# Mutating an antibody against a MORN repeat protein

The target is a MORN repeat variant from Streptomycetaceae, possibly one domain of a larger protein.

Target sequence: MTRVNVDDPELDAELDQSVTYQGRLFTGETYEENPRTRVVVAETTYRDGLEDGPTRGWYPDGEIEFEGTVERGLPKGVWRSWHRNGRLAEEKEFGGRQGGVVALRRWSEDGELVEERTFGD

The binder is an antibody Fv, with heavy and light variable domains.

Starting design: VH: EVQLVESGGGLVQPKGSLKLSCAASGFKFGKFVINWVRQAPGKGLEWVARIASKSKKYATYYADSVKDRFTISRDDSQSMLYLQMNNLKTEDTAMYYCVRDPKFFSLGPSPSRSHYWGQGTLVTVSA VL: DIQMTQSTSSLSASLGDRVTISCRASQDIGNLLNWYQQKPDGTVKVLIYYANLLYSGVPSRFSGSGSGTDYSLTISNLEQEDIATYFCQQINSYFRTFGGGTKLEIK

In silico complex, binder last:
């Protein structure tokens, strides 16, 4: 599996949002580093130039910030984010043909549920 | 921390010239497409110009309203964006913003996937 | 160039309301459309990209919809902090034109 830094000069983006590596549609992973700490802050998976697969992000100190899955450029399943203190902050479930949000839950930094909604229709 | 700081605005007479600058820091400037966007007082946002990265041979694009009068350019070694404005008109009066496009439009947050806007510099064209 | 039209320039609504802001492109833009929020202090924040994908950190009460030439931004439970001007922008071409904006006020 090809893993490429987002700053690699051979990695580029086209107007239609497709990603190329060495002039060809990219299949593999990209990673991005915080410029000061060199900690990986984002990873993205591509297939044939489109986001497809897991994506993750981290705060600069290395704590997980978010994770989710993409299917051919659209969010899929449950996306989660976390507060800096490591507690769950948000769950957002995607579904339907248009990839819209069907459920959402949010928690405060203290772990209290502060919002819960369902988008049934 | 990503920062974009515009400068060079001021009062200028019609048919005059002015050169705007945008100093960038906190990211690898040469990898990004950068734009000028303006907002006349009490009006909406208007895209003015964009300049591509080195990999796209610094291709430039202009709104019809400024074509042939404005020139966008960049100096990647100094992380600077420029807008040379010639033959200025009263309708060019606006706050001018330096705007960094994300390198990749993507579903997850990251420093390379965010738009960043400068604070703006005011250009006033008045007789 | 692709022209973007927001037919409503100003809109008043009450707290808790559902608000829909429309944007029409002069040609099919294939969901290559962003929505921006400009607060009264002038700061601009991206809300939606690719017509319906929520930017990280944007409240879930915001949603985008549409296809082809017709797009909309919906705020499902209006809050005081949502007082702002909302702009659509097409990214289907190198000429990244904006709509004229819709100013949202609380009555």
């Amino acid at each position: 599996m090809t893993r490429v830094n987002v700053d690699d000069p051979e990695l580029d983006a086209e107007l239609d949002q497709s990603v190329t590596y060495q002039g060809r549609l990219f299949t593999g992973e990209t990673y991005e580093e915080n410029p000061r700490t060199r900690v990986v802050v984002a990873e993205t998976t591509y297939r044939d130039g489109l986001e497809d697969g897991p994506t993750r992000g981290w705060y600069p100190d290395g704590e997980i910030e978010f994770e989710g899955t993409v299917e051919r450029g659209l969010p899929k399943g449950v996306w989660r984010s976390w507060h800096r203190n490591g507690r769950l902050a948000e769950e957002k479930e995607f579904g339907g043909r248009q990839g819209g949000v069907v459920a959402l839950r949010r928690w405060s930094e203290d772990g209290e549920l502060v919002e819960e909604r369902t988008f049934g229709d | 921390e990503v920062q974009l700081v515009e400068s060079g605005g001021g009062l200028v007479q019609p048919k005059g010239s002015l050169k705007l600058s945008c100093a960038a820091s906190g990211f690898k400037f040469g990898k990004f497409v950068i734009n000028w966007v303006r907002q006349a007082p009490g009006k909406g946002l208007e895209w003015v110009a964009r300049i591509a990265s080195k990999s796209k041979k610094y291709a430039t694009y202009y709104a019809d309203s400024v074509k042939d009068r404005f020139t966008i350019s960049r100096d990647d070694s100094q992380s600077m964006l420029y807008l040379q404005m010639n033959n200025l008109k009263t309708e060019d009066t606006a706050m001018y913003y330096c705007v960094r496009d994300p390198k990749f439009f993507s579903l997850g947050p990251s420093p390379s996937r965010s738009h960043y806007w400068g604070q703006g510099t005011l250009v006033t064209v008045s007789a | 160039d692709i022209q973007m039209t927001q037919s409503t320039s100003s809109l008043s609504a009450s707290l808790g309301d559902r608000v829909t802001i429309s944007c029409r492109a002069s040609q099919d833009i294939g969901n290559l459309l962003n929505w921006y929020q400009q607060k009264p202090d002038g700061t601009v924040k991206v809300l939606i990209y690719y017509a319906n994908l929520l930017y990280s950190g944007v409240p879930s009460r915001f949603s985008g919809s549409g296809s082809g030439t017709d797009y909309s931004l919906t705020i499902s439970n209006l809050e005081q902090e949502d007082i702002a001007t909302y702009f659509c922008q097409q990214i289907n071409s190198y000429f990244r034109t904006f709509g004229g904006g819709t100013k949202l006020e609380i009555k």

The site combines acidic residues (target D7, D12, E14, E32, E51) with hydrophobic ones (target V6, L11, V19, F66, V70, P75, W79), mostly contacted by heavy CDR-H3. Numbering is sequential along each chain. Binder residues are marked heavy or light; all others are the target's.

Nothing here is measured: structures and effects on binding are all predictions. Each round mutates the running best, initially the starting design.

## Round 1: heavy K31F + light Y94F

Heavy K31 in CDR-H1 packs against D7 and hydrogen-bonds to its backbone; light Y94 in CDR-L3 rests on L15. Is the variant a worse binder than the running best?

Prediction: No, it binds about the same, and is not kept. Heavy F31 contacts D7 and P9, perhaps offsetting the lost bond. Light F94 still meets L15.

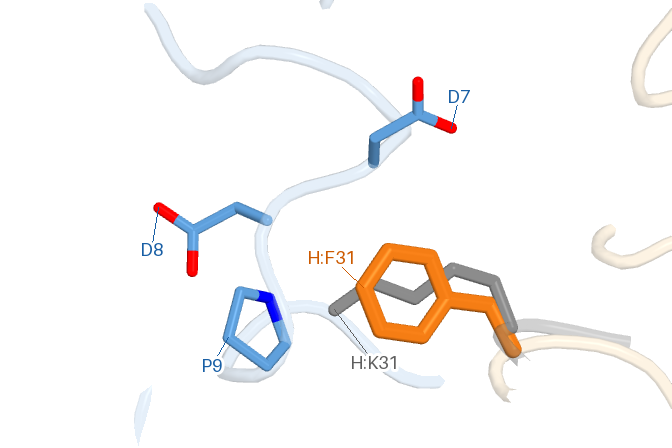
Heavy K31F beside target D7, D8 and P9, with the old side chain gray, the new orange and the target blue. Here and below, any dashes link polar atoms that lie close in one sampled model; the text follows the consensus of the predictions, so the two can differ.

## Round 2: heavy L107I + P109I + S112T

In CDR-H3, heavy L107 covers V70, L74, P75 and W79, its backbone bonding to E51. Heavy P109 contacts F66, and heavy S112 hydrogen-bonds to E32. Which word fits the variant's binding: stronger or weaker?

Prediction: Neither; about equal, so the running best stands. Heavy I107 loses E51 and L74, but most contacts survive, probably because the chemistry changes little.

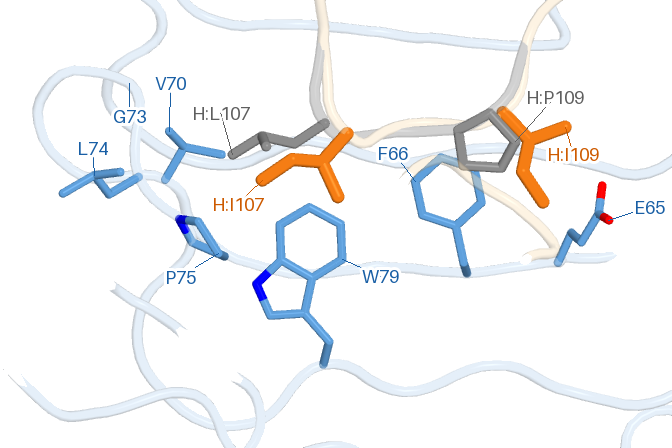
Heavy L107I and P109I with target F66, V70, P75 and W79.

## Round 3: light N92Y

Light N92 in CDR-L3 only grazes L15. Is tyrosine harmful or helpful to the complex?

Prediction: Neither; roughly neutral, and it is not kept. The larger ring also just grazes L15, suggesting a peripheral position.

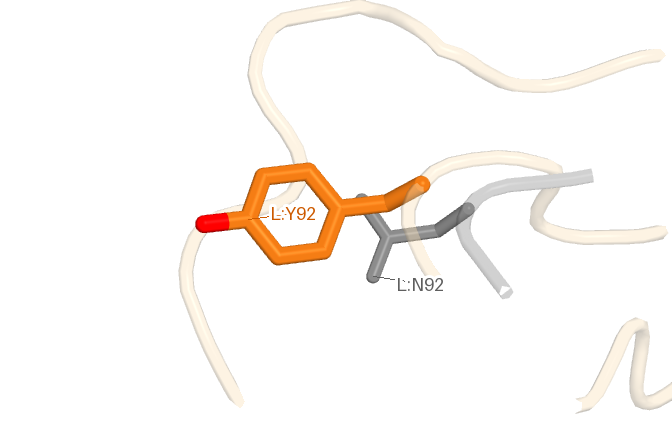
Light N92Y, with no target residue close enough to draw.

## Round 4: heavy L107K + S112G + light L54Y

Heavy L107 lies on the hydrophobic patch around P75, heavy S112 bonds to E32, and light L54 in CDR-L2 brushes K92. Is the variant a stronger or weaker binder?

Prediction: Weaker, and it is dropped. Its placement on the target is too uncertain to read contacts. A charge against hydrophobic residues and a missing hydroxyl are plausible causes, neither isolated.

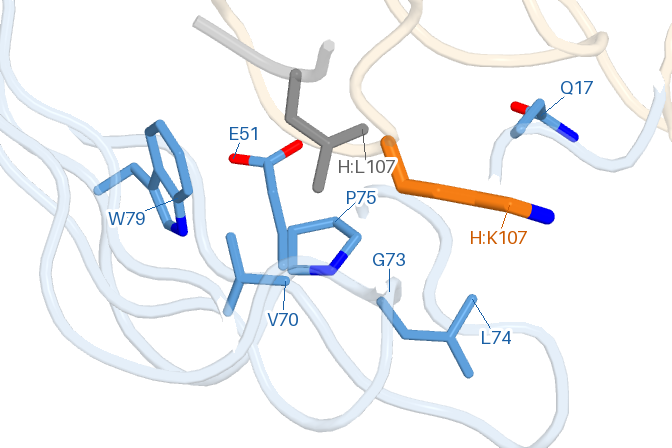
Heavy L107K near target V70, L74, P75 and W79.

## Round 5: heavy K103L

Heavy K103 in CDR-H3 hydrogen-bonds to the backbone of V6. Does the leucine variant gain or lose affinity?

Prediction: It gains affinity and becomes the running best. Heavy L103 packs against V6, and heavy K31 gains a bond to the L11 backbone, though heavy P111 eases off E32. A nonpolar partner seems to suit V6, despite its acidic surroundings.

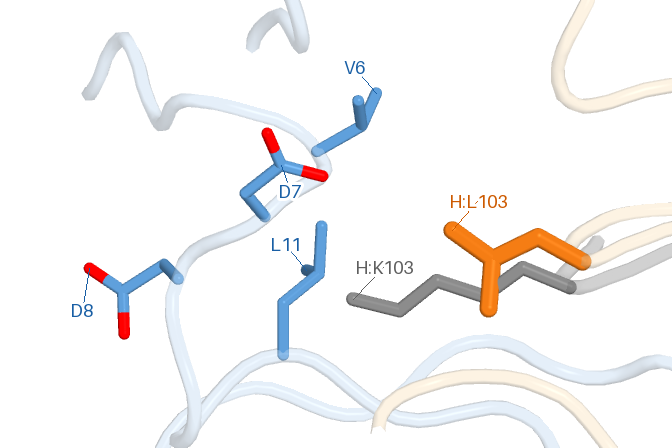
Heavy K103L beside target V6, D7, D8 and L11.

## Round 6: light R96H

Light R96 in CDR-L3 is barely within reach of L15. Does histidine make a worse binder?

Prediction: No, it binds about the same, and arginine stays. Light H96 has no lasting contact, while heavy R113 gains a bond to T30. The arginine probably contributes little.

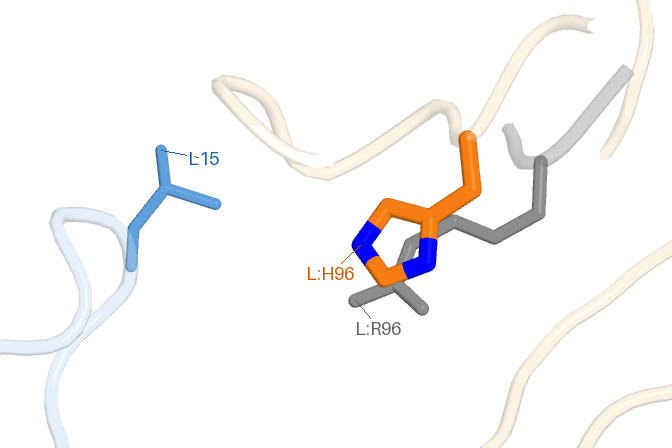
Light R96H near target L15.

## Round 7: heavy S55G + S112Y + light S93A

Heavy S55 in CDR-H2 hydrogen-bonds to D12, and heavy S112 to E32; light S93 in CDR-L3 skims L15. Is binding stronger or weaker?

Prediction: Weaker, so the running best stands. Heavy Y112 contacts V6 and E32 and bonds to D7, but both serines' bonds vanish, and heavy F104 leaves D12. Small hydroxyl groups likely fit these carboxylates better. Light A93 still skims L15.

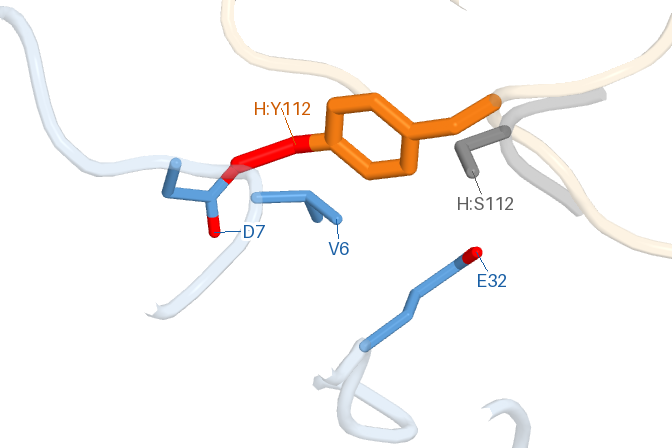
Heavy S112Y with target V6, D7 and E32.

## Round 8: heavy S55N + P109I

Heavy S55 bonds to D12, and heavy P109 rests on F66. Is this pair harmful or helpful?

Prediction: Harmful, and it is dropped. Heavy N55 touches D12 without bonding, and heavy I109 leaves F66. Heavy L103 loses V6 and heavy S112 its backbone bond to E32, although heavy R113 gains a salt bridge there. Heavy P109I was tolerated in round 2, so suspicion leans toward the serine's loss.

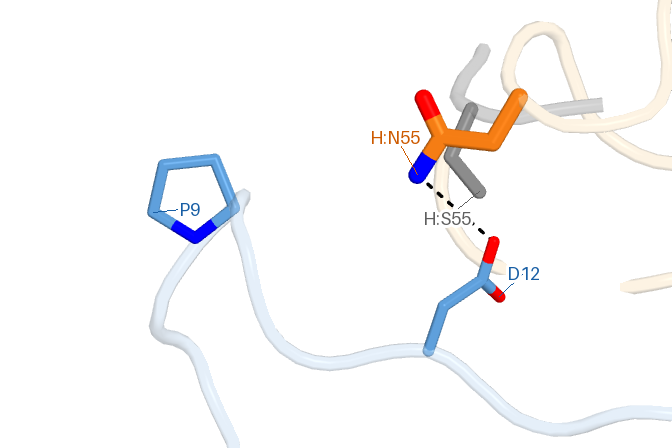
Heavy S55N beside target P9 and D12.

## Round 9: heavy F104V + P111E

In CDR-H3, heavy F104 nestles among V6, L11, D12, A13 and V19, while heavy P111 grazes E32. Is the variant stronger or weaker than the running best?

Prediction: Weaker, and it is not kept. Heavy V104 packs only against Y46, heavy E111 puts negative charge near E32, and heavy S112 loses its backbone bond. Lost packing and repulsion may both contribute.

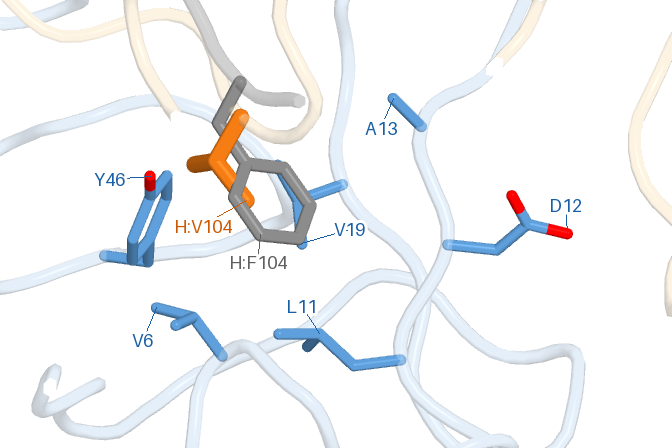
Heavy F104V with target V6, L11, A13, V19 and Y46.

## Round 10: heavy F105I + L107P + light L32N

Heavy F105 in CDR-H3 leans on Q17, and heavy L107 on P75 and W79. Light L32 in CDR-L1 has no stable contact. Is affinity gained or lost?

Prediction: Much affinity is gained, and all three carry forward. Heavy I105 keeps Q17, heavy P107 adds V70, and light N32 hydrogen-bonds to Q17. Proline may stiffen the loop while the amides pair up, but the credit cannot be divided.

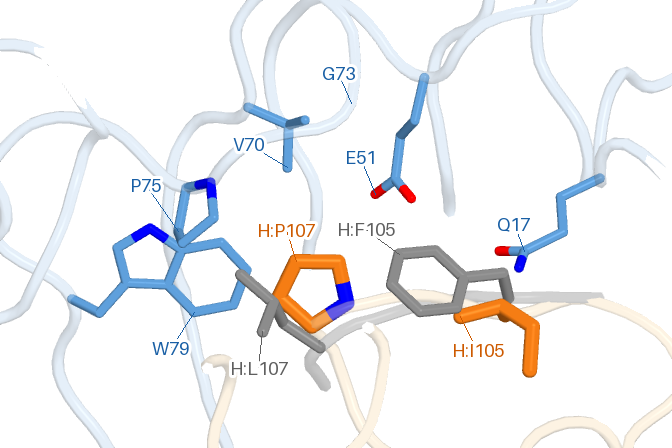
Heavy L107P and F105I near target Q17, V70, P75 and W79.

## Round 11: heavy F104Y + light L53M

Heavy F104 sits among V6, L11, A13 and V19; light L53 in CDR-L2 contacts P75. Is the variant a worse binder?

Prediction: Yes, far worse, and it is dropped. Light M53 adds L74, but heavy Y104 packs only on V6 and Y46. Heavy L103 loses V6, heavy P107 loses V70, and light N32 its Q17 bond. The hydroxyl may fit the nonpolar cluster poorly, though it is not tested alone.

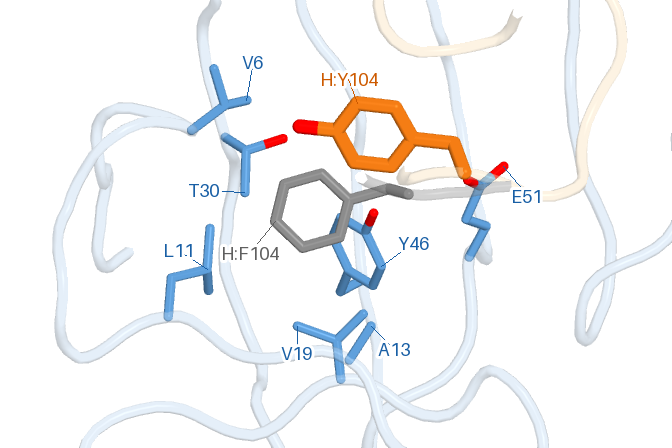
Heavy F104Y with target V6, L11, A13, V19 and Y46.

## Round 12: heavy G26R + light L54F

Heavy G26 in CDR-H1 brushes P35, and light L54 brushes K92. Which describes the variant's binding: stronger or weaker?

Prediction: Weaker, so neither is kept. Heavy R26 finds no steady partner, light F54 reaches V101, and heavy L103 loses V6. These contacts offer no clear explanation.

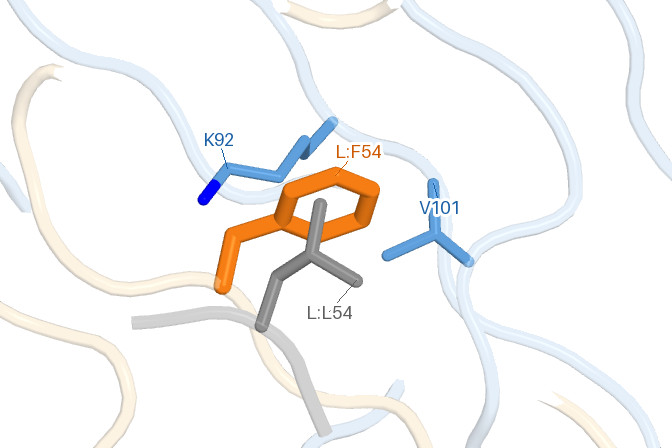
Light L54F near target K92 and V101.

## Round 13: heavy S55D

Heavy S55 hydrogen-bonds to D12. Is aspartate harmful or helpful?

Prediction: Harmful, and serine stays. Heavy D55 merely grazes P9, heavy K56 loses its E14 salt bridge, and heavy L103 loses V6; heavy R113 switches from T44 to Y46. Repulsion may contribute, but glycine and asparagine also forfeit the D12 bond, the likelier common cause.

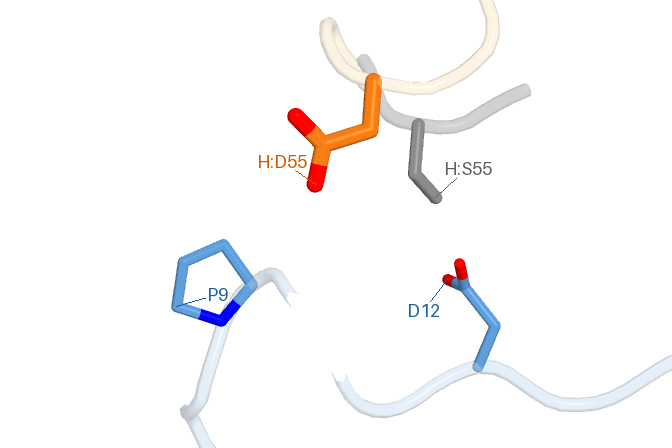
Heavy S55D beside target P9 and D12.

## Round 14: heavy F104V

Heavy F104 packs against V6, L11, A13 and V19. Does valine alone give a stronger or weaker binder?

Prediction: Far weaker, and it is dropped. Heavy V104 makes only glancing contacts, and heavy P107 loses V70. New backbone bonds from heavy I105 and S106 to E51 do not compensate. This cluster apparently needs a large, wholly nonpolar side chain.

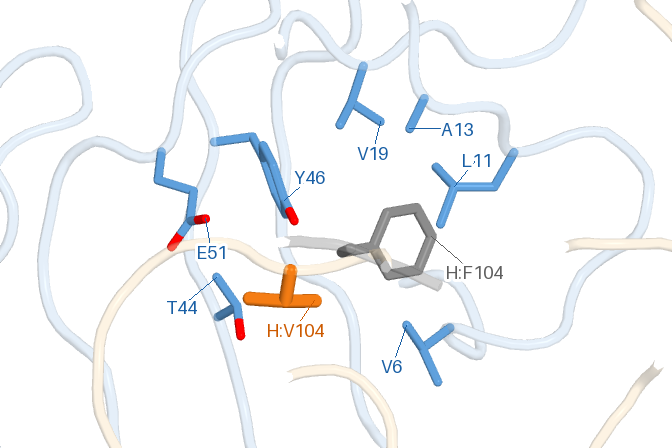
Heavy F104V with target V6, L11, A13 and V19.

## Round 15: heavy G108I + S114R

In CDR-H3, heavy G108 hardly reaches F66 and W79, and heavy S114 has no lasting contact. Does the variant gain or lose affinity?

Prediction: It gains affinity and becomes the running best. Heavy I108 packs against T44, E51, T55, F66 and V70. Heavy R113 gains a Y46 hydrogen bond and an E51 salt bridge, while heavy P107 leaves W79. Filling empty space probably helps, though heavy R114, without steady contacts, could add attraction to this acidic surface.

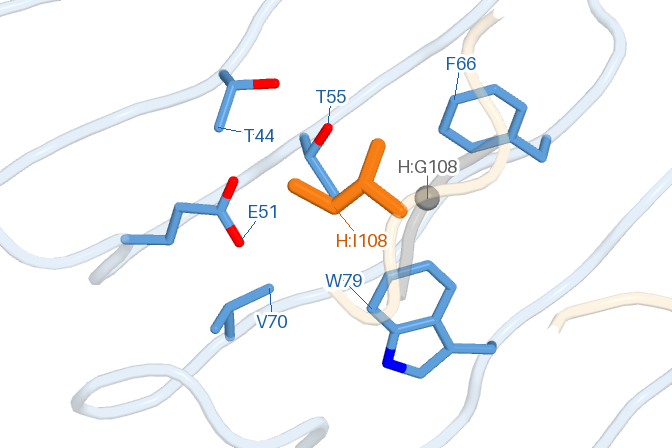
Heavy G108I among target T44, E51, T55, F66 and V70.

## Round 16: light N52S

Light N52 in CDR-L2 skims Q98. Does serine make a worse binder?

Prediction: No, it binds about the same, and is not kept. Serine also skims Q98, so little seems to depend on this contact.

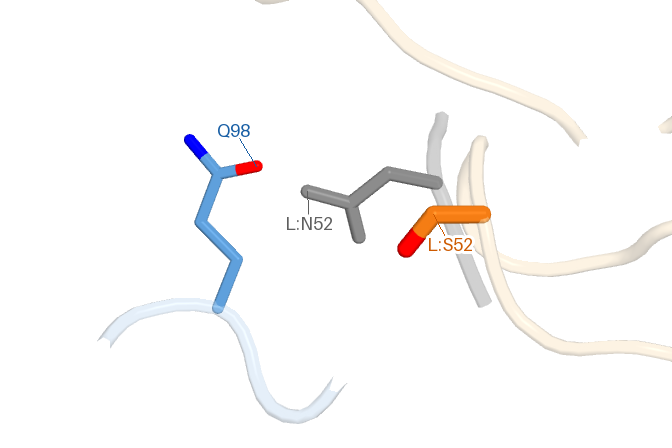
Light N52S near target Q98.

## Round 17: heavy I108G + S110G + light N32Y

Heavy I108 fills the space by F66 and V70, heavy S110 in CDR-H3 hydrogen-bonds to E32, and light N32 to Q17. Is binding stronger or weaker?

Prediction: Far weaker, and the variant is dropped. Heavy G108 has only a backbone bond to E51, heavy G110 grazes E32 and A42, and light Y32 touches Q17 without bonding. Heavy R113 loses its E32 salt bridge. The losses probably add up.

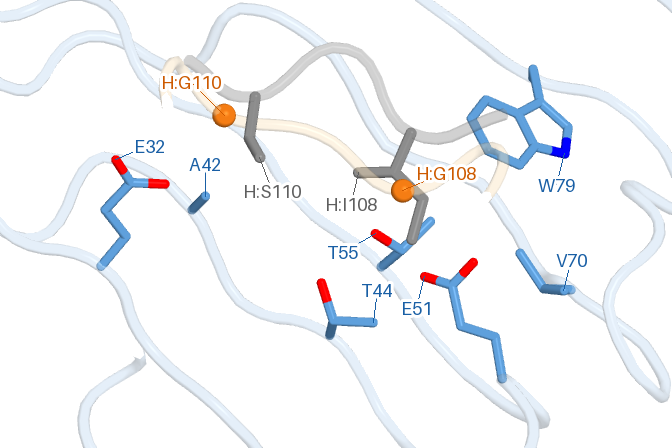
Heavy I108G and S110G near target E32, T44, E51 and V70.

## What this target wants

The overall best comes from round 15, carrying heavy K103L + F105I + L107P + G108I + S114R + light L32N. It is predicted to bind far better than the start, with a confidently modelled interface.

Final design: VH: EVQLVESGGGLVQPKGSLKLSCAASGFKFGKFVINWVRQAPGKGLEWVARIASKSKKYATYYADSVKDRFTISRDDSQSMLYLQMNNLKTEDTAMYYCVRDPLFISPIPSPSRRHYWGQGTLVTVSA VL: DIQMTQSTSSLSASLGDRVTISCRASQDIGNNLNWYQQKPDGTVKVLIYYANLLYSGVPSRFSGSGSGTDYSLTISNLEQEDIATYFCQQINSYFRTFGGGTKLEIK

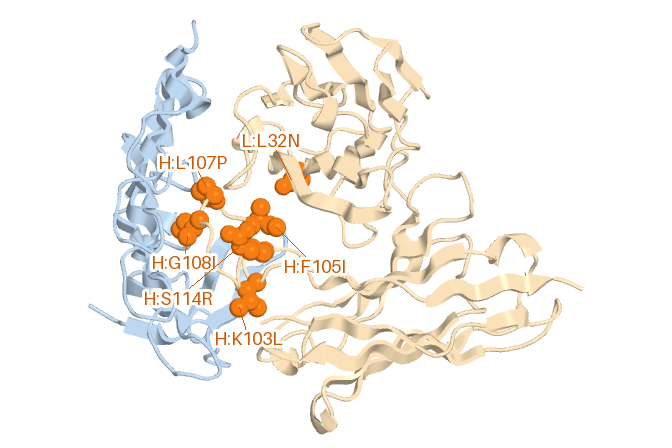
The final complex, with the target pale blue, the binder pale orange and changed side chains as orange spheres.

The predictions favor a nonpolar core in CDR-H3: heavy F104 among V6, L11, A13 and V19, heavy L103 against V6, heavy I108 by F66 and V70, and heavy P107 on P75. Around it they favor small hydroxyl side chains at heavy S55 for D12 and heavy S110 and S112 for E32, with threonine tolerated at the last. Light N32 offers Q17 an amide, while heavy K56 pairs with D12 and E14, and heavy R113 with E32 and E51.

They disfavor shrinking heavy F104 or making heavy S55 acidic. From combined mutations, and so less certainly, they also argue against tyrosine at heavy 104, lysine at heavy 107, acid at heavy 111 and glycine in place of contacting side chains. The substitutions tried at light 52, 92 and 96 make little predicted difference.